# Mutations in an antibody Fv against a DUF4258 domain-containing protein

The binder covers a surface of the DUF4258 domain-containing protein made up of an N-terminal helix, the face of the neighboring strands and an arginine-rich stretch near the C-terminus. Basic side chains and histidines lie among tyrosines and aliphatic patches.

Target sequence: MEIKILHHAKQRMEAYNVDEDTVQEAIRNPDREVPGHGGRQIAQKKLDGYVLRVVYEKQNHKKVVVTVYKARRERYEI

Starting Fv: VH: QVQLQESGPGLVKPSQTLSLTCSFSGFSFSTDEYGVGWIRQPSGKGLEWLAHIENDDQKFYNPSLKSRLTISKDTSKNQVSLKITSVTAADTAVYFCAHNELDSYFFDYWGQGTLVTVSS VL: DIQMTQSTSSLSASVGDRVTITCRASQSLYNQLNWYQQKPGKAVKLLIYYASKLESGVPSRFSGSGSGTDYTLTISSLQQEDFATYFCQQGSIISATFGQGTKLEIK

The prefixes H: and L: mark the binder's heavy and light chains, and unprefixed residues belong to the target. Numbering is sequential along each chain. None of these binders has been made or tested; all structures and binding effects are predictions.

## Step 1: H:D32E and H:N55D

Under H:D32E and H:N55D, predicted binding is essentially unaffected. In CDR-H1, either acid only grazes R75. In CDR-H2, H:D55 turns a marginal contact with R72 into a salt bridge, but the pair brings no net gain, perhaps because water competes for these charges. The starting Fv remains the parent sequence.

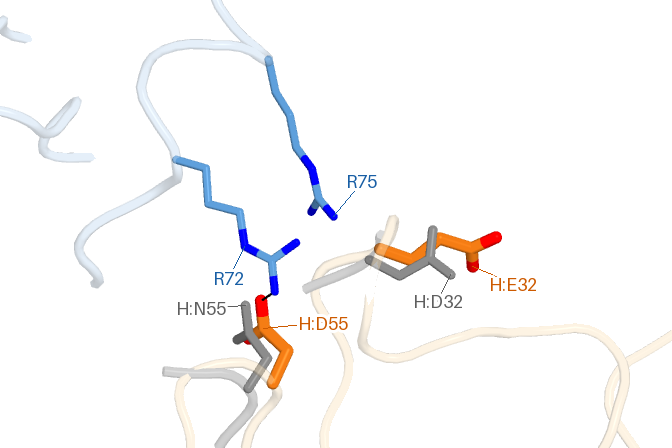
H:D32E and H:N55D near R72 and R75, with old side chains gray, new ones orange and target residues blue. Dashes in these pictures mark polar contacts in a single prediction; the text goes by what most predictions agree on, which may be fewer bonds.

## Step 2: H:E54D and H:E101Y

H:E54D and H:E101Y, placed in the parent sequence, leave computed binding about where it was. The shorter CDR-H2 acid keeps its salt bridge to R12 and hydrogen bond to Y16. In CDR-H3, H:Y101 gains packing against H37, while H:L102 loses its backbone hydrogen bond to R12, possibly an even trade. Neither mutation is kept.

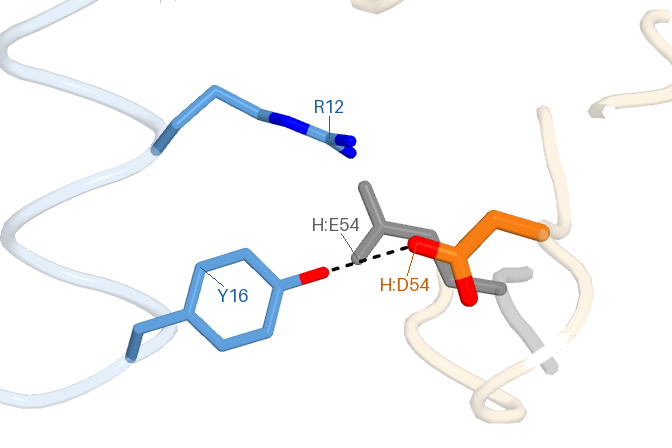
H:E54D beside R12 and Y16.

## Step 3: H:L102D and L:I94L

The sequence containing H:L102D and L:I94L is predicted to bind far more loosely and is dropped. In the parent, H:L102 rests on Y69, and L:I94 in CDR-L3 lies against H8 and Q11. The variant cannot be placed reliably, so its contacts are unknown. Replacing leucine with a charge beside an aromatic ring is the more suspect change.

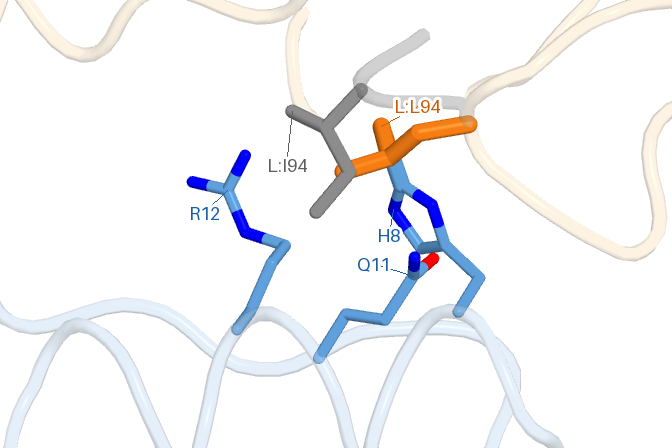
L:I94L beside H8, Q11 and R12.

## Step 4: H:L102D and L:Y30Q

For this binder, H:L102D with L:Y30Q greatly hinders predicted binding, and the parent stands. L:Y30 in CDR-L1 normally spreads across K4, L6, Q59 and V64. Again no dependable pose emerges. Both mutations remove nonpolar surface, but their shares of the loss cannot be separated.

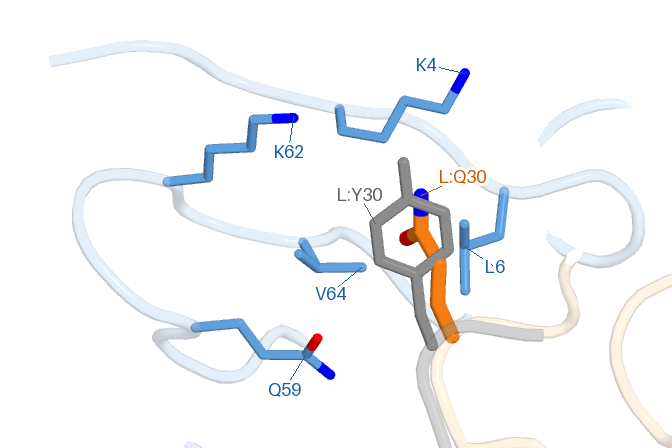
L:Y30Q laid onto the parent's pose, with K4, L6, Q59, K62 and V64.

## Step 5: H:E33L and L:Y30Q

In the variant with H:E33L and L:Y30Q, modelled binding is weaker than in the parent sequence. In CDR-H1, H:L33 packs against R53, Y69, A71 and Y76, but forfeits glutamate's salt bridge to R75 and hydrogen bonds to Y76 and the R72 backbone. L:Q30 retains only L6. Either loss could matter, and neither mutation is kept.

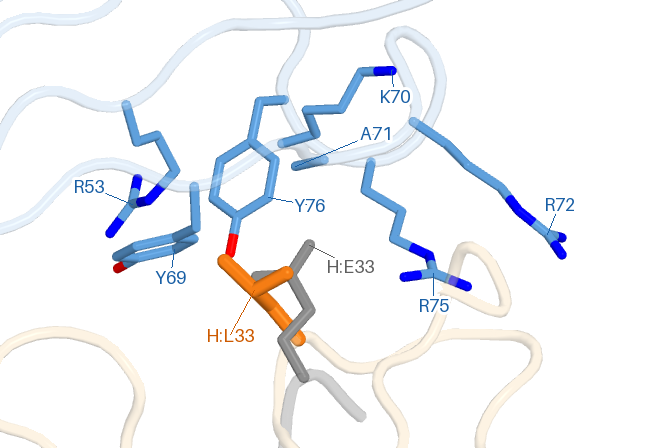
H:E33L among R53, Y69, A71, R72, R75 and Y76.

## Step 6: L:K53S

Under L:K53S, expected binding is about the same. The CDR-L2 lysine leans on the G38 loop, which serine hardly reaches, so that contact appears dispensable. The parent is unchanged.

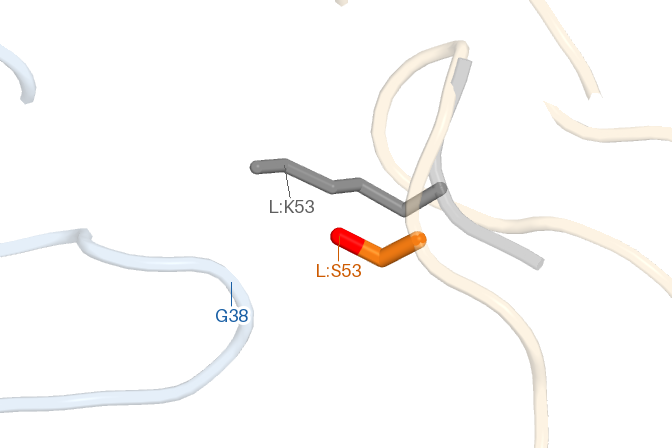
L:K53S beside G38.

## Step 7: H:D103Q and L:Y30S

H:D103Q and L:Y30S shift predicted binding unfavorably and are set aside. In CDR-H3, H:Q103 adds packing against H37, I42 and V55 to aspartate's contact with Y69. L:S30, however, gives up nearly all of the tyrosine's patch, and the pose moves. The missing ring is a plausible cause, though not an isolated one.

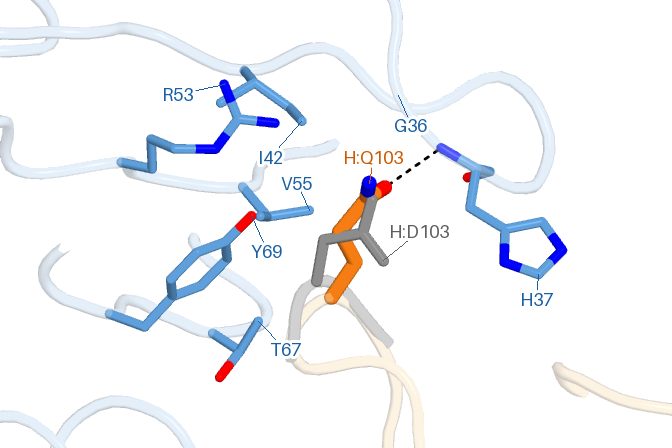
H:D103Q among H37, I42, V55 and Y69.

## Step 8: L:Y50H

The sequence containing L:Y50H is computed to bind about as tightly as the parent, which stays. The CDR-L2 tyrosine covers H37, G38 and R40 and hydrogen-bonds to R40. Histidine bonds to E57 instead, and L:I94 gains contact with R12, which may compensate.

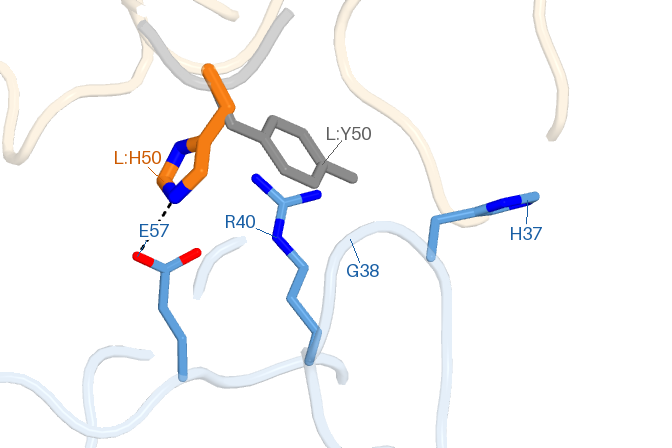
L:Y50H with H37, G38, R40 and E57.

## Step 9: H:Q58I and L:K53N

For this binder, H:Q58I with L:K53N helps predicted binding, and both enter the parent sequence. In CDR-H2, glutamine lies against A15 and Y16 on the helix, whereas isoleucine meets only Y16. A nonpolar side chain may suit that ring better. L:N53 scarcely reaches G38, much like the neutral serine of step 6. This points toward H:Q58I, although no variant isolates it.

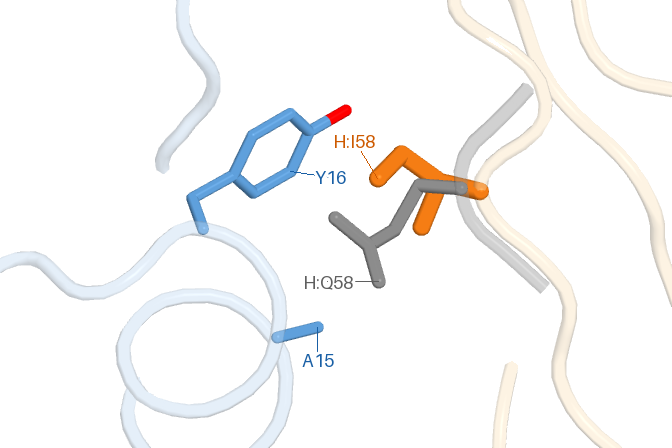
H:Q58I beside A15 and Y16.

## Step 10: H:L102E and H:D103F

In the variant with H:L102E and H:D103F, modelled binding is far weaker, and both are discarded. H:E102 abandons the leucine's place on Y69 for H37. H:F103 keeps contact with Y69, adds R12, and forms backbone hydrogen bonds to H8 and T67. The loop appears rearranged, and an acid replacing H:L102 again accompanies a large loss.

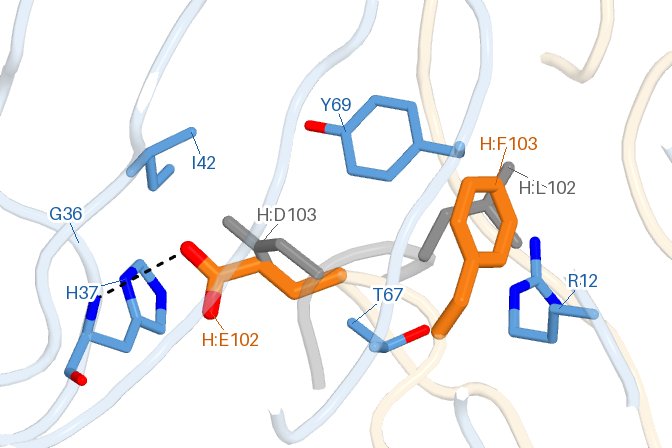
H:D103F and H:L102E near R12, H37, T67 and Y69, with the old binder laid onto the new pose.

## Step 11: H:Y105N and L:I94L

Under H:Y105N and L:I94L, predicted binding is better, and both are carried forward. In CDR-H3, H:N105 exchanges tyrosine's packing against H8 for a hydrogen bond to the V66 backbone. L:L94 reaches H8, Q11 and R12, where this parent's isoleucine meets only Q11. The two may cooperate around H8. The result also suggests that L:I94L is not the main trouble in step 3.

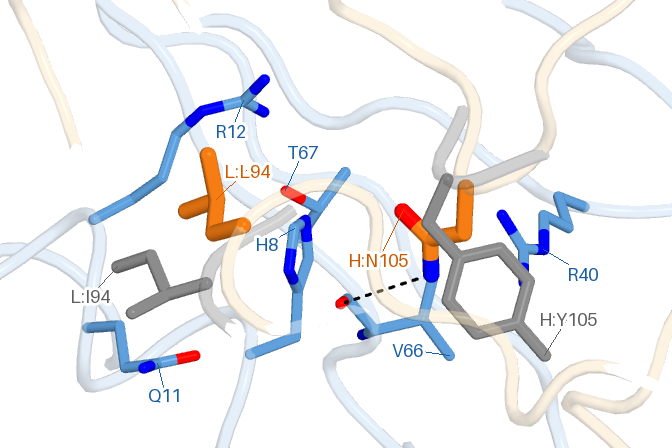
H:Y105N and L:I94L with H8, Q11, R12 and V66.

## Step 12: L:I93T

L:I93T, placed in the parent sequence, shifts computed binding favorably and is kept. This CDR-L3 position moves its contact from H8 to H7, and neighboring L:S92 trades packing against H8 for a hydrogen bond between their backbones. H:F60 and H:L102 gain packing against R12. The smaller threonine may let the helix settle more snugly.

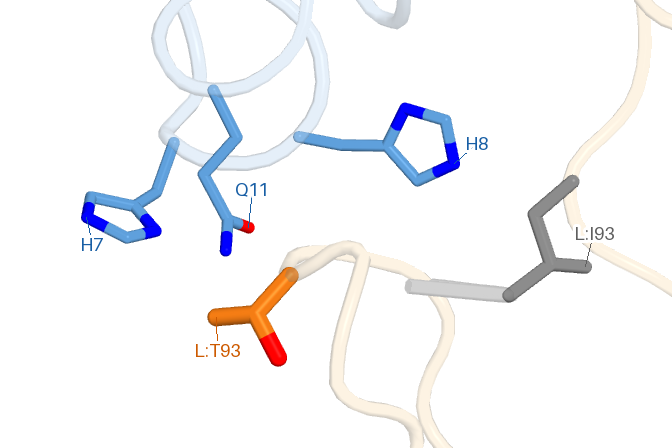
L:I93T near H7, H8 and Q11, with the old binder laid onto the new pose.

## Step 13: H:N100S and L:L94I

The sequence containing H:N100S and L:L94I is expected to bind with little change in tightness and is not adopted. H:N100 in CDR-H3 only brushes R12, so serine has little to lose by making no steady contact. L:I94 preserves leucine's packing against H8 and Q11 and its backbone hydrogen bond to Q11.

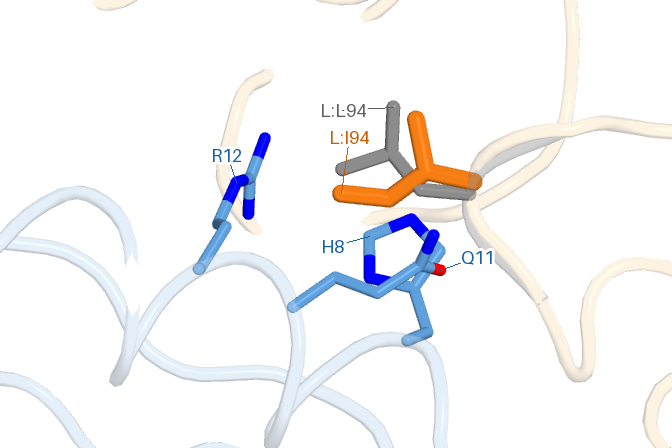
L:L94I beside H8, Q11 and R12.

## Step 14: H:E101K and L:L94I

For this binder, H:E101K with L:L94I is predicted to be roughly neutral. Lysine loses glutamate's hydrogen bond to H37, while L:I94 again holds the helix contacts. Tolerance of a charge reversal suggests that H:E101 contributes little. The parent stands.

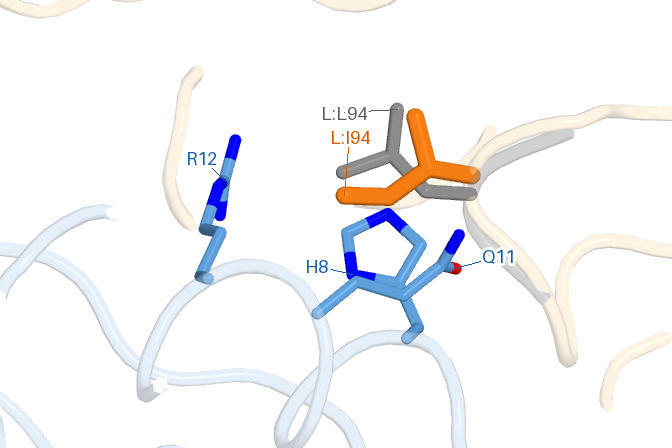
L:L94I with H8, Q11 and R12.

## Step 15: H:D103I

In the H:D103I variant, modelled binding is about as strong as in the parent sequence, which is retained. Isoleucine extends packing from Y69 to H37, I42 and V55, and the contacts do not explain why this earns nothing. The aspartate appears dispensable, which casts suspicion on the partner mutations in steps 7 and 10.

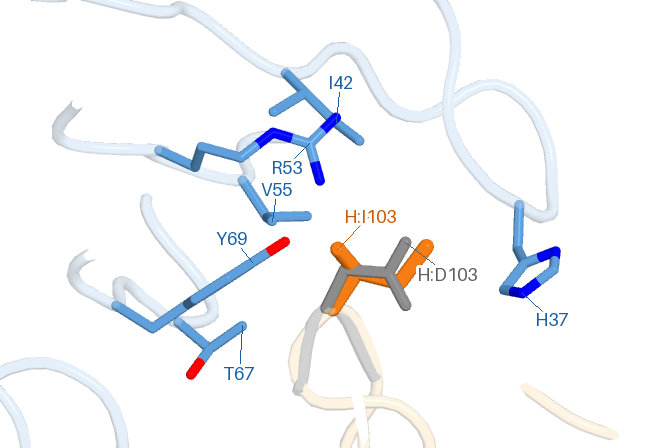
H:D103I among H37, I42, V55 and Y69.

## Step 16: L:S95N

Under L:S95N, predicted binding is essentially unaffected. Both side chains only skim Q11 from CDR-L3, so little seems to be at stake. Serine stays.

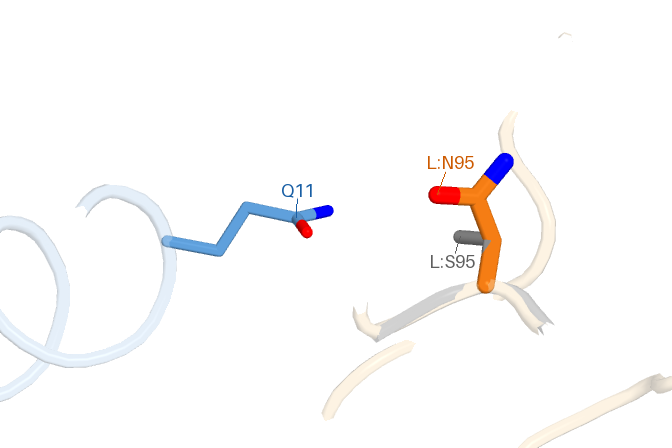
L:S95N beside Q11.

## The best design and what the target favors

The best design is that of step 12, carrying H:Q58I, H:Y105N, L:K53N, L:I93T and L:I94L. It is predicted to bind far better than the start, and its interface is modelled with confidence.

Final Fv: VH: QVQLQESGPGLVKPSQTLSLTCSFSGFSFSTDEYGVGWIRQPSGKGLEWLAHIENDDIKFYNPSLKSRLTISKDTSKNQVSLKITSVTAADTAVYFCAHNELDSNFFDYWGQGTLVTVSS VL: DIQMTQSTSSLSASVGDRVTITCRASQSLYNQLNWYQQKPGKAVKLLIYYASNLESGVPSRFSGSGSGTDYTLTISSLQQEDFATYFCQQGSTLSATFGQGTKLEIK

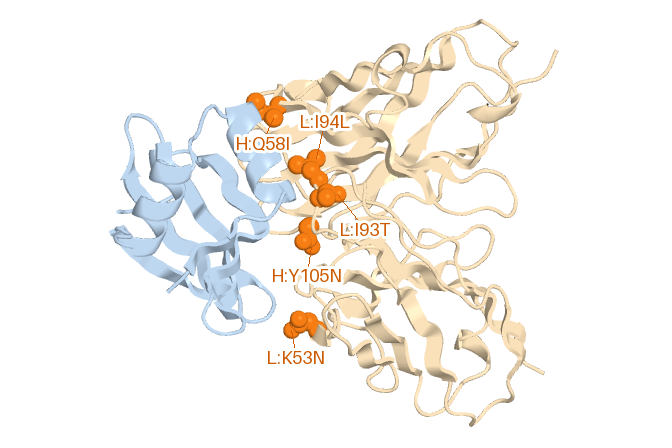
The whole final complex, with the target pale blue, the binder pale orange and side chains that differ from the start as orange spheres.

The predictions favor a close fit along the N-terminal helix, where every improvement alters contacts. Threonine at L:93, beside H7, has the most direct support. Isoleucine at H:58 against Y16 and asparagine at H:105 near the V66 backbone are favored only as members of pairs. Either leucine or isoleucine appears to serve at L:94.

They also favor keeping leucine at H:102 against Y69 and R12, and tyrosine at L:30 over K4, L6 and V64. An acid of either length at H:54 pairs with R12, and glutamate is the safer choice at H:33 near R75.

The changes to avoid are acids at H:102 and smaller polar residues at L:30, which accompany predicted losses whenever tried, though always with a second mutation. L:50, L:53, L:95, H:101 and H:103 each tolerate some substitution, and extra contacts alone do not ensure better predicted binding.